# Fitting a nanobody to a helical HdeA/HdeB surface

A surface that mixes nonpolar side chains with acids and amides poses a chemical problem: a binder must cover the greasy parts without stranding polar groups away from water. The target here, an HdeA/HdeB family protein from Rhodobacterales, presented such a surface, built mostly from helices.

Target sequence: MRVLAMIAVIGMTASGSVAQDVDKCALTETWFNAAVQARLDGDTIGTVRRALRKDMDRTAAEQLAEFVFALPEEALTPEVAKAARTQCEAL

Starting nanobody: QLQLVESGGGLVQAGGSLRLSCTASGSGSPVGWFRQGPGKEREFVAVILDDTSSPYYVDSVKGRFTISRDNAKNTLYLQMNSLKSEDTAVYYCAAYSNSTKDLSFYWGKGTRVTVSS

Modelled complex:
Amino acid sequence: MRVLAMIAVIGMTASGSVAQDVDKCALTETWFNAAVQARLDGDTIGTVRRALRKDMDRTAAEQLAEFVFALPEEALTPEVAKAARTQCEAL
Amino acid sequence: QLQLVESGGGLVQAGGSLRLSCTASGSGSPVGWFRQGPGKEREFVAVILDDTSSPYYVDSVKGRFTISRDNAKNTLYLQMNSLKSEDTAVYYCAAYSNSTKDLSFYWGKGTRVTVSS
């Protein structure tokens, strides 16, 4: 439920906000935060992949989930999502 | 389009060193290294999340591997010292991709590292 609620909020926010304030990098931060929080909450990688697929294609969801679930536990902080956003903006 | 070029792999004796490089052209921003050993799942090796934070490493490589990034060249490095047979794997560079409206994470083709006893 928490994962679905977070992903649903991300999807709703992305749909409404992206249409007016297109910011792919802010969406990236949101998705990484959701994945990090889901792992901290004890959700499985499969659950997270399925939730992410509502907002992105299968490959993107798999790779994002794999990255977050491969990180060491001490790296599961908001820095993950901020770094992802910063790298996205540098492109 | 995103292109990741990994290099620096090869055959090396245990105790030796290699330096891997990953250069992104186009819309890629390389941030980490992962590896896949024979018959194993891809595992995390090292990541540099941001210029102000310490890099993160998997425990088995701490003290032996060093990740660094040259932002001017859009290139990520992995210096691998004191190599062990357990480090034998295909090493993949991981990068953020901004190639379409899908903000995604991308893997390179990999570079093979073989550590002989």

All structures and binding effects described here were computed, and none was measured. At each step a script made substitutions in the baseline, the best design so far, and only a predicted gain was carried forward. Numbering runs sequentially along each chain rather than by an antibody scheme.

## The acidic edge and the nonpolar patch

Step 1, S53G, left predicted binding about the same. Binder S53 had hydrogen-bonded to target E79, whereas glycine, lacking a hydroxyl, made no lasting contact. Elsewhere, binder W107 gained a hydrogen bond to target E66, and binder D50 no longer lay near the like charge of target E79. These changes may have offset one another.

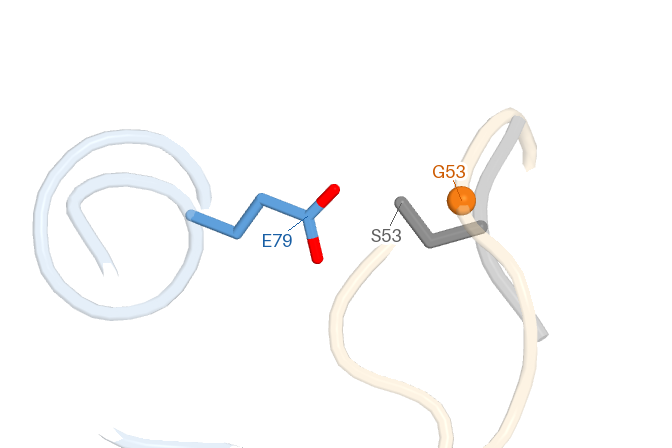
S53G beside target E79, with the old side chain gray, the new one orange and the target's residues blue. Each close-up shows one of several predicted models, with close polar atoms joined by dashes; only those that persist from model to model count as bonds in the text.

Step 2, Y96K, was predicted to be harmful. The tyrosine had rested against target F32, A84 and Q87, and with lysine the complex could not be modelled reliably. A charged amine was probably a poor substitute for a ring in these largely nonpolar surroundings.

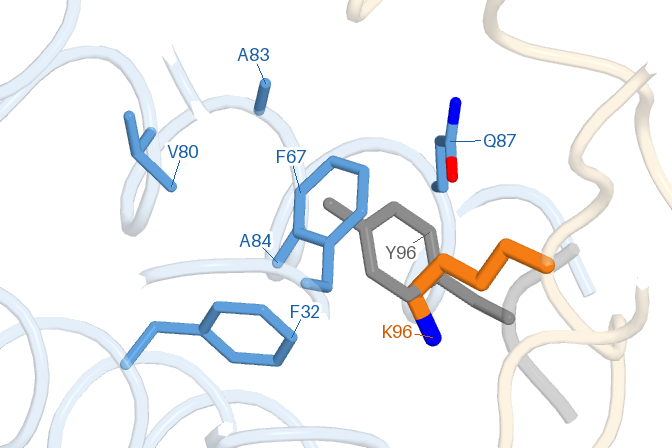
Y96K among target F32, F67, V80, A83, A84 and Q87.

In step 3, N98V was predicted to be harmless. Valine kept the asparagine's contacts with target C88 and L91 and also reached K24, while binder R42 formed a salt bridge with target E66. The added contacts brought no net advantage, so the starting design remained the baseline.

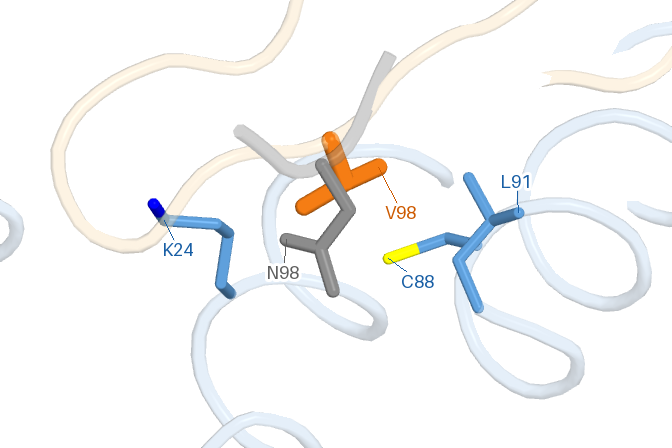
N98V with target K24, C88 and L91.

Step 4 combined Y96L and F105I, with little change in predicted binding. Leucine retained target Q87 but lost F32 and A84. Isoleucine stayed against target Q63 and F67, and its backbone hydrogen-bonded to Q63. Binder S29 stopped packing against target Q87, but binder R42 paired with target E66 and binder Y56 hydrogen-bonded to target E79. Two aliphatic side chains could thus replace the rings, perhaps helped by those polar bonds.

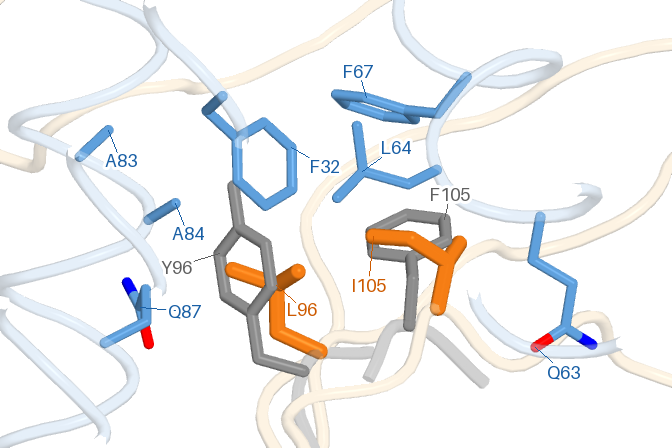
Y96L and F105I with target residues including F32, Q63, F67 and Q87.

S97M and F105W, in step 5, were together predicted to be neutral. Binder position 97 made no consistent contact before or after. The larger ring at 105 kept target F67 and exchanged Q63 for F32 and A84. Binder Y96 in turn left F32, met target C88 and L91, and hydrogen-bonded to target T28, which suggested that the two rings competed for space.

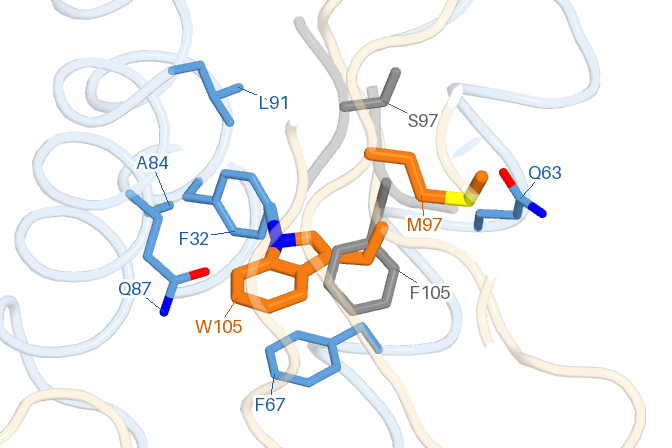
S97M and F105W with target residues including F32, F67 and A84.

Step 6, Y56M, gave neither a predicted gain nor a loss. Tyrosine had spanned target P72, E74 and A75, while methionine touched only A75. The ring's broader coverage at this edge appeared dispensable.

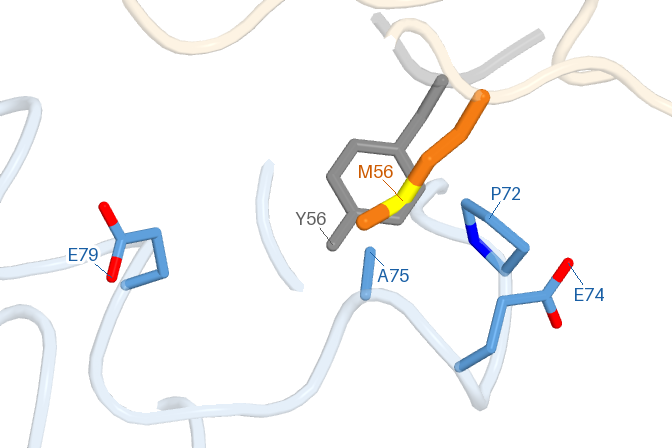
Y56M beside target P72, E74, A75 and E79.

With Y96F in step 7, predicted binding was stronger. Phenylalanine kept target F32, A84 and Q87 and added F67 and A83, while binder W107 gained a hydrogen bond to target E66. A tyrosine hydroxyl is costly to bury without a partner, so removing it plausibly let the ring settle further into the nonpolar patch. This design became the baseline.

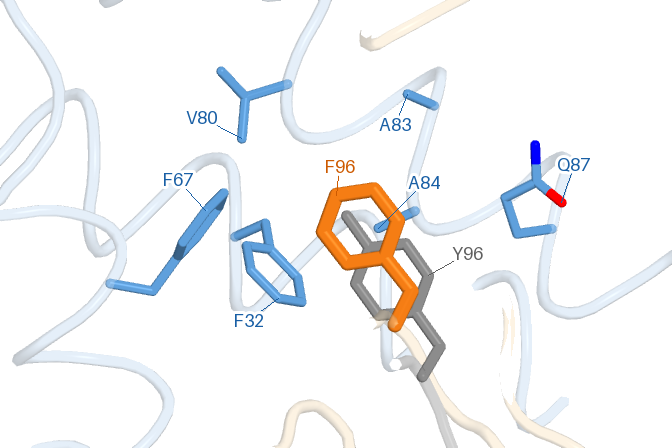
Y96F among target F32, F67, V80, A83, A84 and Q87.

## The binder's third loop and its neighbours

Step 8, S99R, brought a predicted loss. Neither serine nor arginine held a persistent contact with the target, so the contacts did not explain the result.

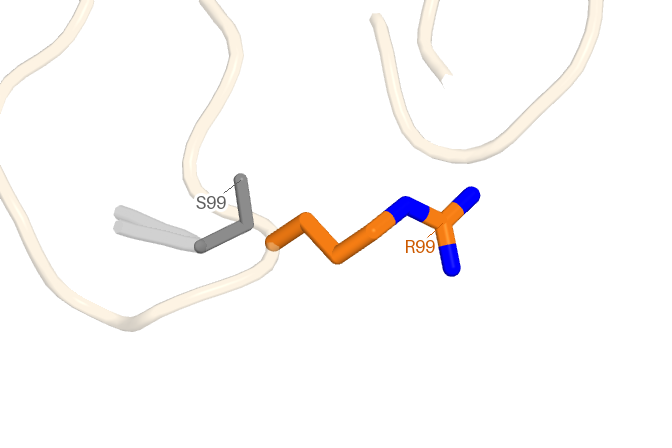
S99R, with no target residue near enough to be drawn.

Predicted binding was also weaker after S97Q in step 9. Like serine, glutamine did not engage the target, although binder L103 newly touched target T28. An indirect effect on loop shape was possible, but methionine had been tolerated here alongside F105W, and the cause remained unclear.

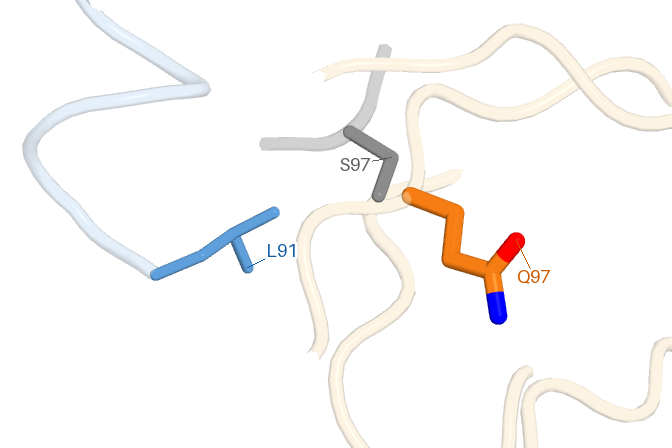
S97Q with target L91.

Step 10 paired L49S with F96K and produced a large predicted loss. Binder L49 had lain against target E79, V80 and A83, next to the patch covered by binder F96, and the variant yielded no trustworthy bound arrangement. Trading two hydrophobic side chains for a polar one and a charged one was the likely cause. This agreed with step 2, though each substitution's share was unknown.

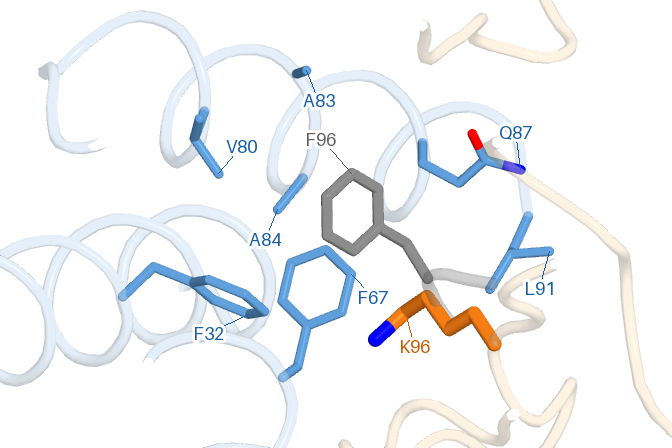
F96K with target residues including F32, F67, A83 and A84.

In step 11, S29G with D102P was predicted to be harmful. Binder S29 had packed against and hydrogen-bonded to target Q87, which glycine merely grazed. Binder D102 had only brushed target A60, whereas proline sat against T28 and W31. Binder V31 and L103 picked up target F67 and T28 respectively, and binder N98 lost target C88. The lost interactions or a stiffer loop may have outweighed the new packing.

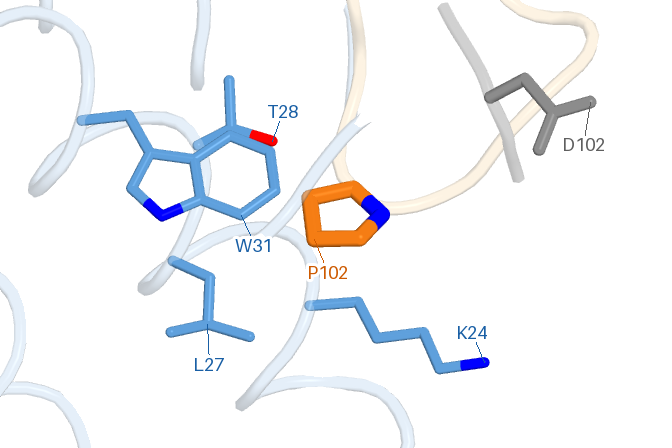
D102P near target K24, L27, T28 and W31, with the old binder laid onto the new pose.

Step 12, F96T with F105Q, made predicted binding much weaker. Both phenylalanines had contacted target F32 and F67, forming an aromatic cluster across the interface, and without them the binder could not be placed with confidence. Since leucine and isoleucine had been tolerated at these positions in step 4, losing hydrophobic character probably mattered more than losing aromaticity.

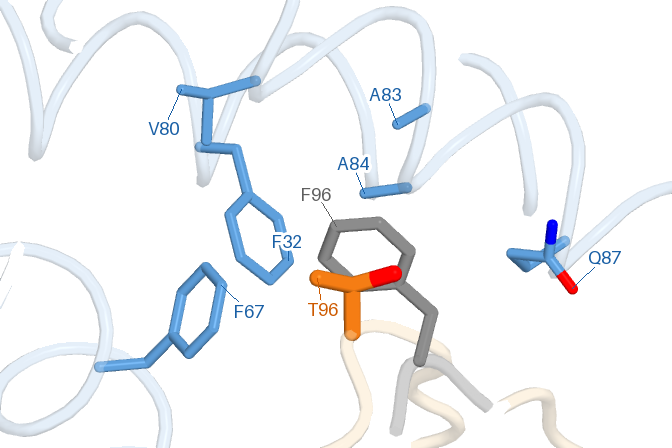
F96T among target F32, F67, V80, A83, A84 and Q87.

F96Q and S97G, in step 13, were predicted to be very harmful. No dependable model of the complex emerged. An amide had replaced the ring that faced target F32, F67 and the nearby alanines, and glycine may also have loosened the backbone. The two effects could not be separated.

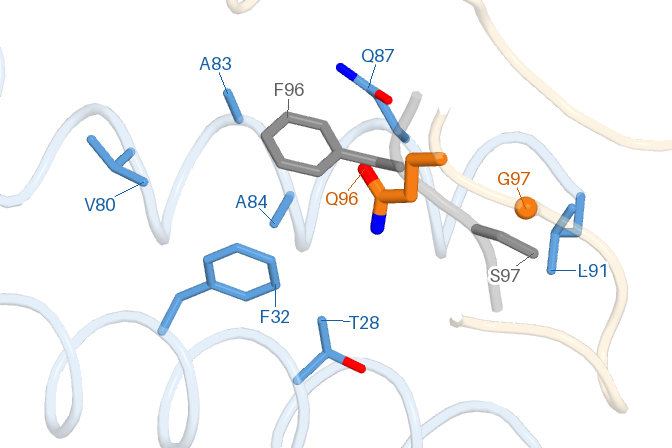
F96Q and S97G with target residues including F32, A83, A84 and Q87.

## The rim around the patch

Step 14, D102H, gave a predicted loss against the baseline, which still carried only Y96F. Where aspartate had scarcely reached target A60, histidine lay against W31 and M56, and binder L103 gained target T28. These added contacts did not account for the loss. Both designs that replaced binder D102 fared worse, so its charge or its influence on the loop may have mattered.

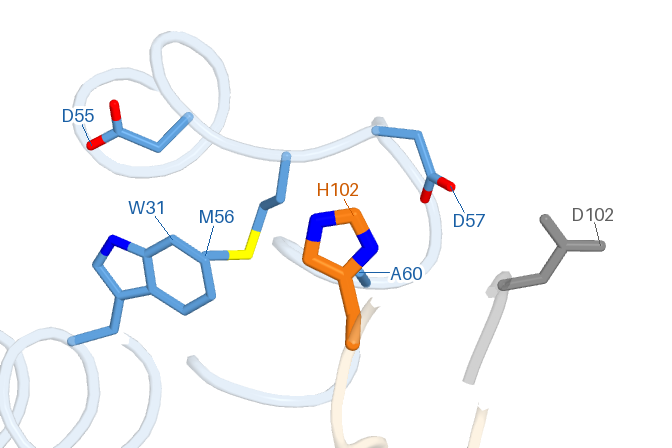
D102H near target W31, D55, M56, D57 and A60, with the old binder laid onto the new pose.

In step 15, D50T weakened predicted binding. The substitution removed a negative charge from beside target E79 and added packing against target A83, both ordinarily favorable. However, binder N98 lost target C88, hinting that local relief came at a price elsewhere in the interface.

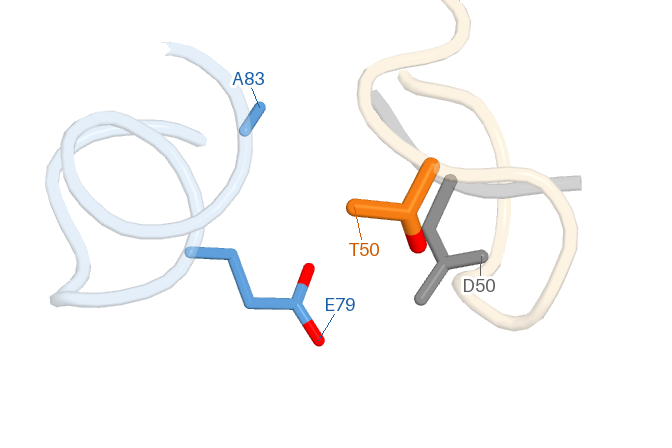
D50T beside target E79 and A83.

Step 16, N98L, was predicted to be harmful. In this baseline the asparagine touched target C88, and leucine reached both C88 and L91. Valine had been harmless here in the starting design, so a nonpolar side chain alone seemed an insufficient explanation, and the contacts offered no better one.

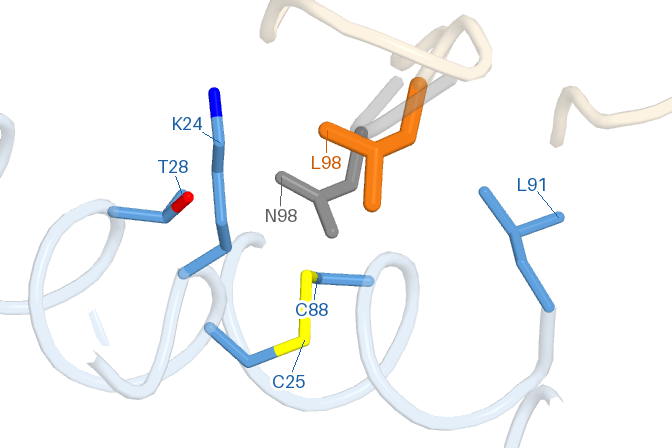
N98L with target K24, C25, T28, C88 and L91.

Step 17 introduced T100E and L103T, and the result was a large predicted gain. Binder T100 had made no stable contact, and glutamate only skimmed target K24. Binder L103 had packed against target A60, whereas threonine lightly touched K24 and A60. Elsewhere, binder V31 gained target F67, and binder W107 moved its hydrogen bond from target E66 to the backbone of Q63.

Glutamate may have offered some attraction to the target lysine, though no salt bridge appeared, and the smaller threonine may have let the binder seat differently. Such light contacts explained the size of the effect poorly, and neither substitution was tested alone. Both were carried forward.

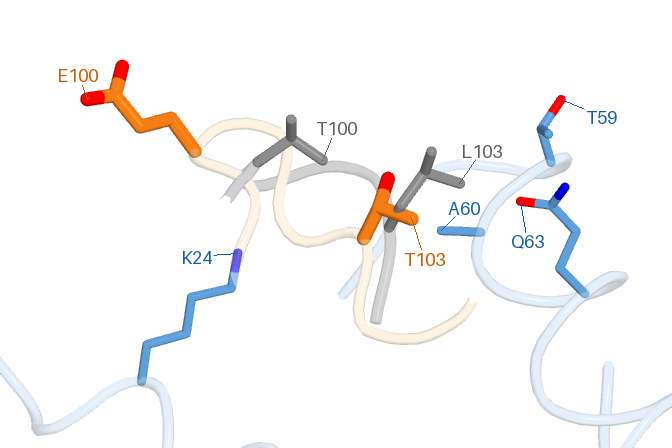
T100E and L103T with target K24, T59, A60 and Q63.

## The interface as a whole

The best design carried Y96F, T100E and L103T. Its predicted binding was much stronger than that of the start, and its interface was modelled with moderate confidence.

Final nanobody: QLQLVESGGGLVQAGGSLRLSCTASGSGSPVGWFRQGPGKEREFVAVILDDTSSPYYVDSVKGRFTISRDNAKNTLYLQMNSLKSEDTAVYYCAAFSNSEKDTSFYWGKGTRVTVSS

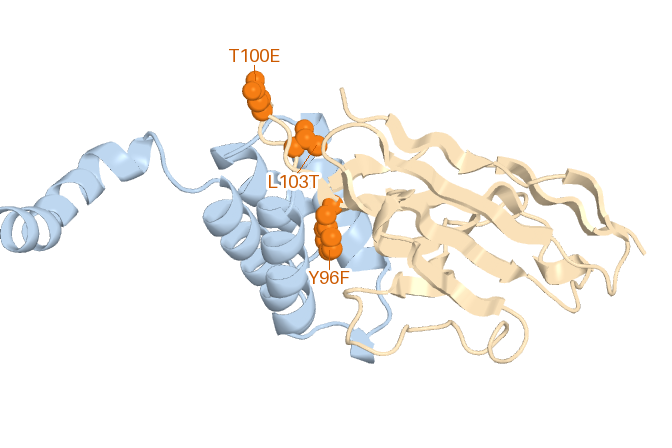
The whole final complex, with the target pale blue, the binder pale orange and the side chains changed by Y96F, T100E and L103T as orange spheres.

The predictions favored a hydrophobic centre, with binder positions 96 and 105 covering target F32 and F67. Phenylalanine did best at 96, where it also reached target A83, A84 and Q87, while 105 tolerated isoleucine or tryptophan in paired substitutions. Binder V31, F34 and W107 added packing around target F67, and binder L49 covered target V80.

Around that centre, the favored design was more polar. Binder S29 hydrogen-bonded to target Q87, binder R42 paired with target E66, and binder N98 and W107 bonded to the target backbone. The predictions preferred acidic E100 together with small, polar T103 in the binder, and allowed some freedom at positions 53 and 56.

They argued against lysine at binder position 96, against pairs of substitutions that made the centre polar, and for keeping binder D50, S97, S99 and D102 and avoiding leucine at 98. Extra packing at the rim was not, on its own, a dependable route to stronger predicted binding.